Engineer: The target is the flagellar assembly protein FliH: MVALVRLTSETISILGPGQVVPAASALALLQAEQLLTQAQRDAEALVEEARVSASRIEAAAREAGLREAQVTIQQRLAAIAVASLQVMEQNKERIVDLGLQIARRIIDTTAPDEAAVQIALRTLRVVGHSPVVRLRVAPSLVETVRGRVDEIVPAVTSRAVVEVISDPQINDAGCILETDGGLVDATIESQLTLIESGLRKSLEASK

The starting design is a 67-residue minibinder: VIEFDIDDDPDATFYFYDPEEGILAAYRPNRPLPKRERRRFLRRFERRGVLYVRRGDELVPVRIPPD

How does it sit?

Analyst: All structures and binding changes here are computed predictions, not observations. The binder's second strand pairs with a target strand, with backbone hydrogen bonds from A26 and R28 to target D185 and L183. Binder F16, F45 and others gather around target V126, Y15 and L24 lean on target L194, and E21 forms a salt bridge with target R125. Any residue numbered above 67 is the target's.

Engineer: In the binder's helix, F41 touches target V127, S130, G181 and V184. What does F41Y do?

Analyst: Predicted binding is essentially unchanged, so the starting design remains the incumbent. Tyrosine hydrogen-bonds to T179, D180 and the G181 backbone but leaves V127 and V184, perhaps an even trade.

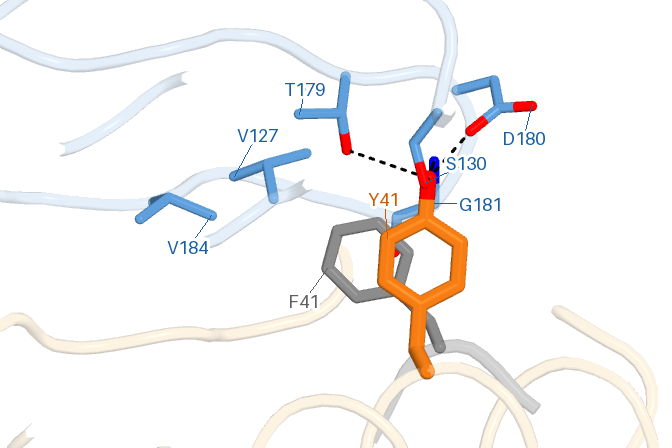
F41Y near target T179, D180 and G181, with the old side chain gray, the new one orange and target residues blue. Only one of the repeated predictions is pictured each time, with dashes for its possible hydrogen bonds; the text goes by what most predictions agree on, which may be fewer bonds.

Engineer: What about G22D, A25L and P32R? On the second strand, A25 touches target A186, while G22 and the loop residue P32 have no lasting contacts.

Analyst: Predicted affinity rises, and this mutant becomes the incumbent. L25 reaches T123, V126, V184 and A186, D22 grazes R122, and R32 stays free. Filling a largely hydrophobic patch probably helps, though no mutation is isolated.

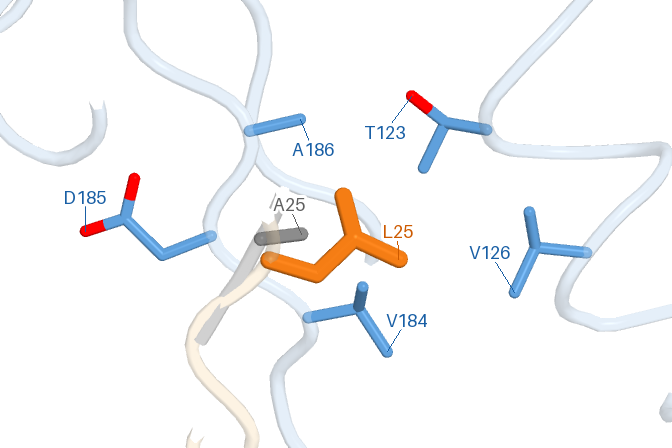
A25L among target T123, V126, V184 and A186.

Engineer: Take I23F, Y27F, F45I and E58D. I23 lightly brushes the area around target R122, Y27 hydrogen-bonds to the G181 backbone, F45 rests on V126, and E58 on K201.

Analyst: That mutant is predicted to bind worse. F23 settles against I119, R122 and T123, and D58 forms a salt bridge with K201, but F27 lacks the hydrogen-bonding hydroxyl and I45 hardly reaches V126. Binder E21 also loses some packing, so the losses may outweigh the gains.

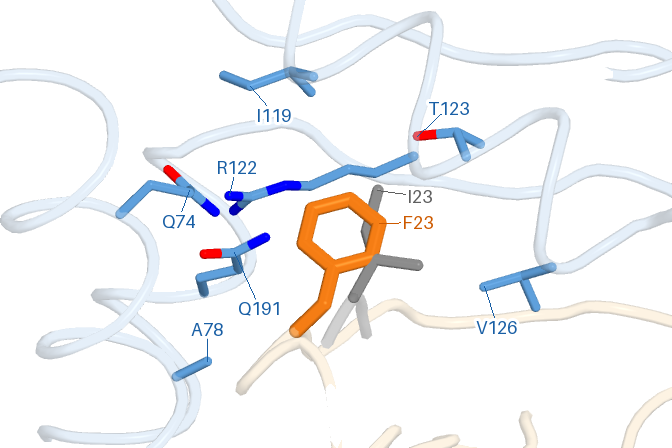
I23F beside target I119, R122 and T123.

Engineer: And I23D, A26S and F41L? In the incumbent, I23 makes those glancing contacts, A26 pairs with target D185, and F41 lies against G181.

Analyst: Predicted binding is greatly reduced. D23 gains a salt bridge with R122, S26 keeps the backbone pairing, and L41 meets V127. However, binder D18 and E21 come away from V126. Disturbing that region could be the cost, but the blame cannot be assigned to one mutation.

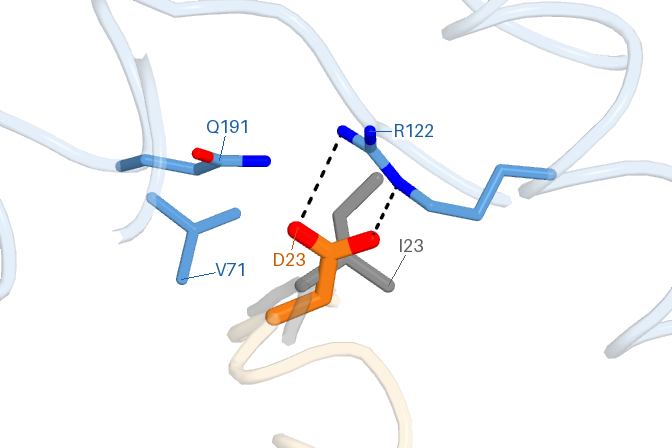
I23D near target R122 and Q191, with the old binder laid onto the new pose.

Engineer: How about E21D, P29G, F41L and R48E? Besides its salt bridge, E21 lies along target R122, R125 and V126. P29 skims G181 and G182, F41 touches G181, and R48 touches V126.

Analyst: Predicted affinity falls sharply. The shorter D21 keeps the salt bridge but packs only against R122. G29 still skims the same glycines, L41 grazes V127, and E48 loses contact. Thinner coverage of V126 is a plausible cause, and glycine may also loosen the strand.

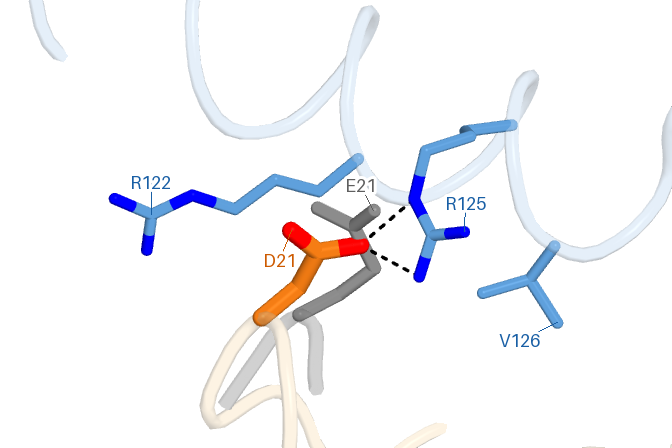
E21D beside target R122, R125 and V126.

Engineer: Consider F16L, E21D, L24P and K35R. F16 touches target V126, E21 holds R122, R125 and V126, L24 meets Q191 and L194, and K35 has no steady partner.

Analyst: This one is predicted to bind far worse. P24 adds I195 and R35 stays free, while L16 and D21 retain only faint contacts and the R125 salt bridge disappears. Those losses may explain it, though the mutations cannot be judged separately here.

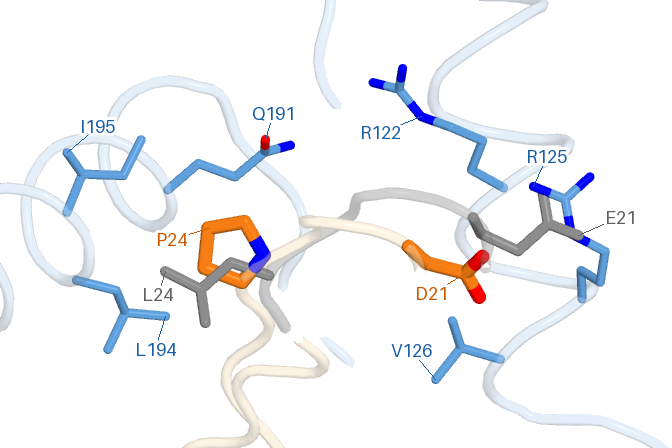
L24P and E21D with target R122, R125, V126, Q191, L194 and I195.

Engineer: What happens with L25H, R28E, R44Y and F45L? L25 occupies the patch around target V126 and V184, R28 pairs with L183, R44 brushes V127 and S130, and F45 touches V126.

Analyst: There is a large fall in predicted affinity. The mutant cannot be placed reliably on the target, so there are no new contacts to interpret. A polar histidine in the hydrophobic patch is one suspect.

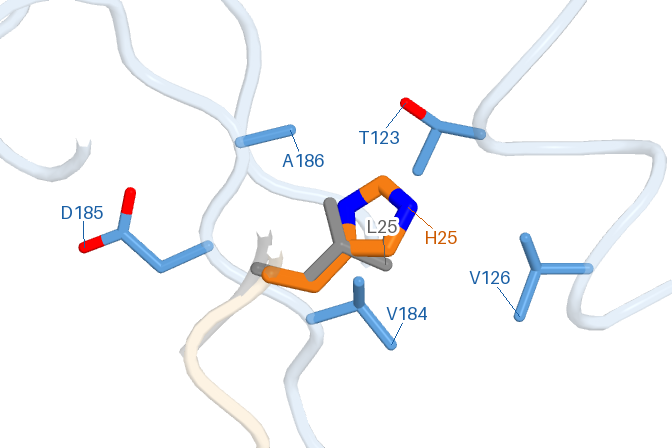
L25H with target T123, V126, V184 and A186.

Engineer: And Y15H, R28K and F45W? Y15, on the first strand, rests on target L194, with R28 and F45 as before.

Analyst: Predicted binding stays about level. H15 still touches L194, and K28 keeps the bond to L183, which uses only backbone atoms. W45 shifts from V126 to V127 and V184, apparently exchanging one hydrophobic surface for another.

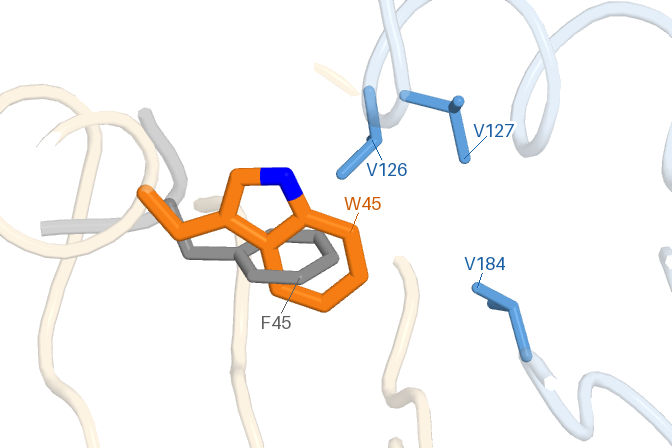
F45W near target V126, V127 and V184.

Engineer: L33 sits in a loop against target G181. What does L33K do alone?

Analyst: It leaves predicted affinity much the same. Lysine lies against D180 instead, without a salt bridge. This loop position may be exposed enough to tolerate a charge.

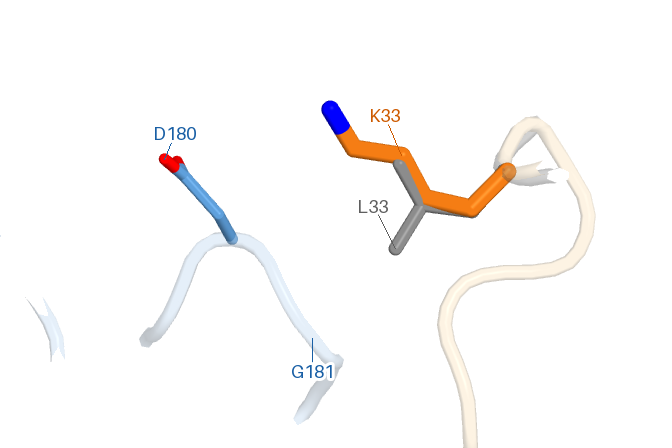
L33K beside target D180 and G181.

Engineer: What about L24M, where leucine touches Q191 and L194 on a target helix?

Analyst: Predicted binding is effectively unchanged, so the G22D, A25L, P32R mutant is still the incumbent. Methionine keeps both contacts and adds I195, while binder L59 gains S197 and E58 loses K201. The two hydrophobic side chains seem to serve about equally.

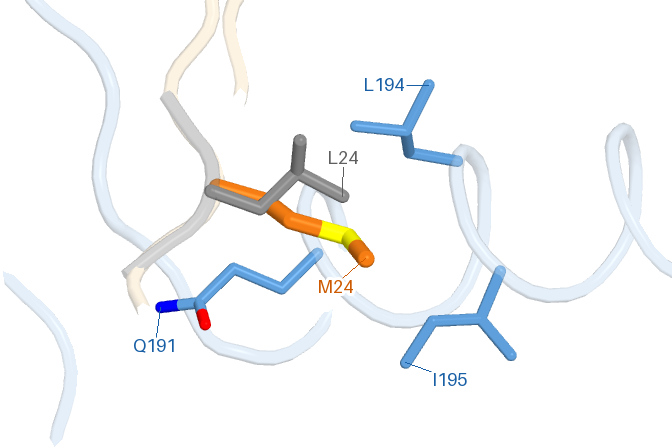
L24M against target Q191, L194 and I195.

Engineer: And L24P alone, replacing that same leucine on Q191 and L194?

Analyst: Predicted binding is improved, making this the incumbent. Proline touches Q191, L194 and I195, as methionine does, so its rigid ring may be what matters, perhaps by adjusting how the binder sits. Binder Y15 moves from L194 to T193, Y52 takes up L194, and L59 reaches T193. The earlier combination containing L24P thus masks a useful mutation.

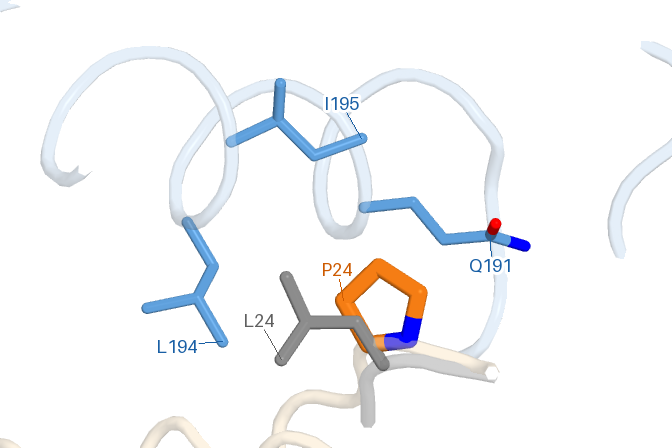
L24P against target Q191, L194 and I195.

Engineer: L25 now contacts target V126, V184 and A186. How does L25K fare?

Analyst: Predicted affinity drops steeply. Lysine lies along T123, V126 and V184, and binder D22 gains a salt bridge with R122. Burying a charge among valines probably costs more than those contacts return.

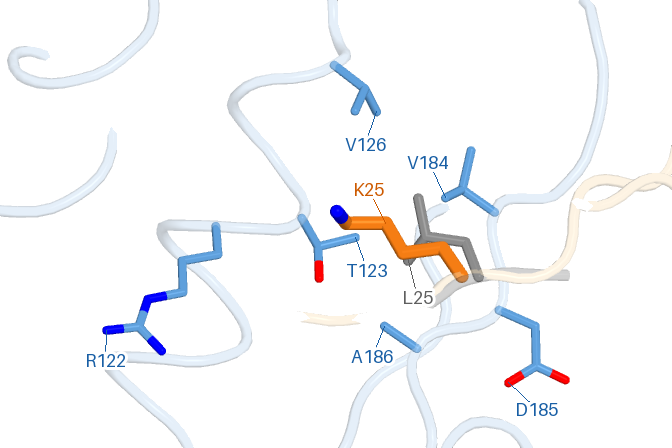
L25K among target T123, V126, V184 and A186.

Engineer: Take I23L, L25F, Y27I and R31P. I23 touches target R122 and Q191, and L25 sits in its patch. Y27 lies over G181 and G182 with its hydrogen bond, and R31 has no stable contact.

Analyst: The mutant is predicted to bind better and becomes the incumbent. L23 meets R122 and T123, and F25 covers V126, V184 and A186. I27 loses the hydrogen bond and only brushes L183, while P31 stays off the target. The aromatic ring may fill the patch more fully, but the credit belongs to the whole set.

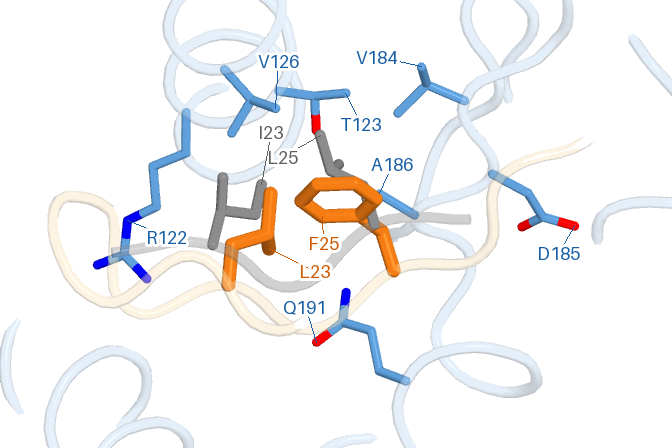
L25F and I23L with target R122, T123, V126, V184 and A186.

Engineer: What does E21D do by itself? E21 still lies along target R122, R125 and V126, with its salt bridge to R125.

Analyst: Predicted binding is strongly reduced. D21 has only a backbone hydrogen bond with R122, and binder D18 leaves V126. Since the charge is the same, glutamate's extra methylene probably supplies the reach to pack and pair charges at once.

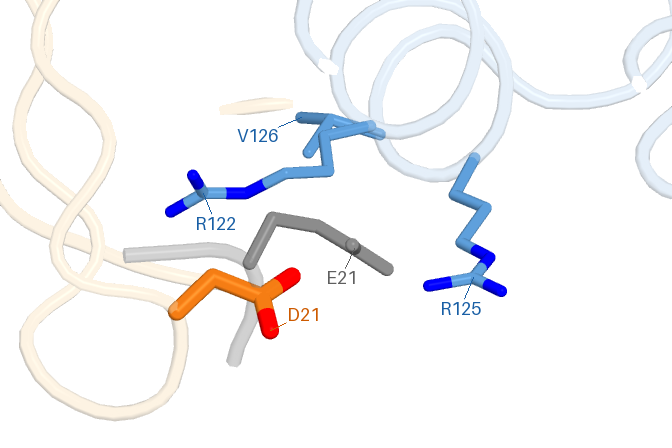
E21D with target R122, R125 and V126.

Engineer: And D22S? D22 only grazes target R122.

Analyst: Predicted affinity falls a long way. S22 makes no lasting contact, and binder E21, Y15 and L59 lose interactions with R125, T193 and K201 respectively. The local contacts do not explain so large an effect. Aspartate might shape the adjoining turn or attract target arginines from a distance.

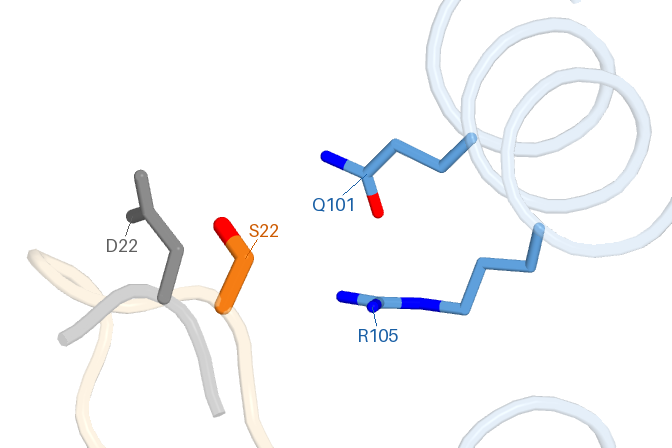
D22S with target Q101 and R105.

Engineer: Which design is best overall?

Analyst: The incumbent carrying G22D, I23L, L24P, A25F, Y27I, R31P and P32R. Its interface is modelled with confidence, and it is predicted to bind far better than the start.

Its sequence is: VIEFDIDDDPDATFYFYDPEEDLPFAIRPNPRLPKRERRRFLRRFERRGVLYVRRGDELVPVRIPPD

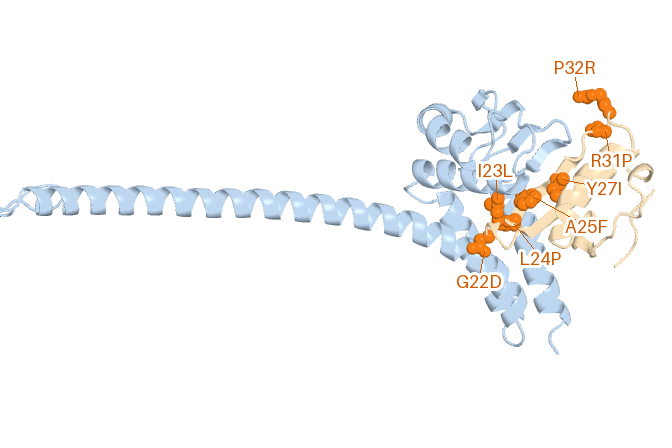
The final complex, with the target pale blue, the binder pale orange and side chains that differ from the start as orange spheres.

Engineer: What does this target want from a binder?

Analyst: The predictions favor backbone pairing from binder positions 26, 28 and 30 to target D185, L183 and G181. Alongside it, they favor a large hydrophobic residue at 25 against V126, V184 and A186, and proline at 24 against Q191, L194 and I195. Near target R122 and R125, they prefer glutamate at 21 and aspartate at 22. Positions 33 and 41 tolerate lysine and tyrosine respectively, but their new contacts bring no predicted gain. The clearest things to avoid are a charge such as lysine at 25, a shorter acid at 21, and trading the aspartate at 22 for serine.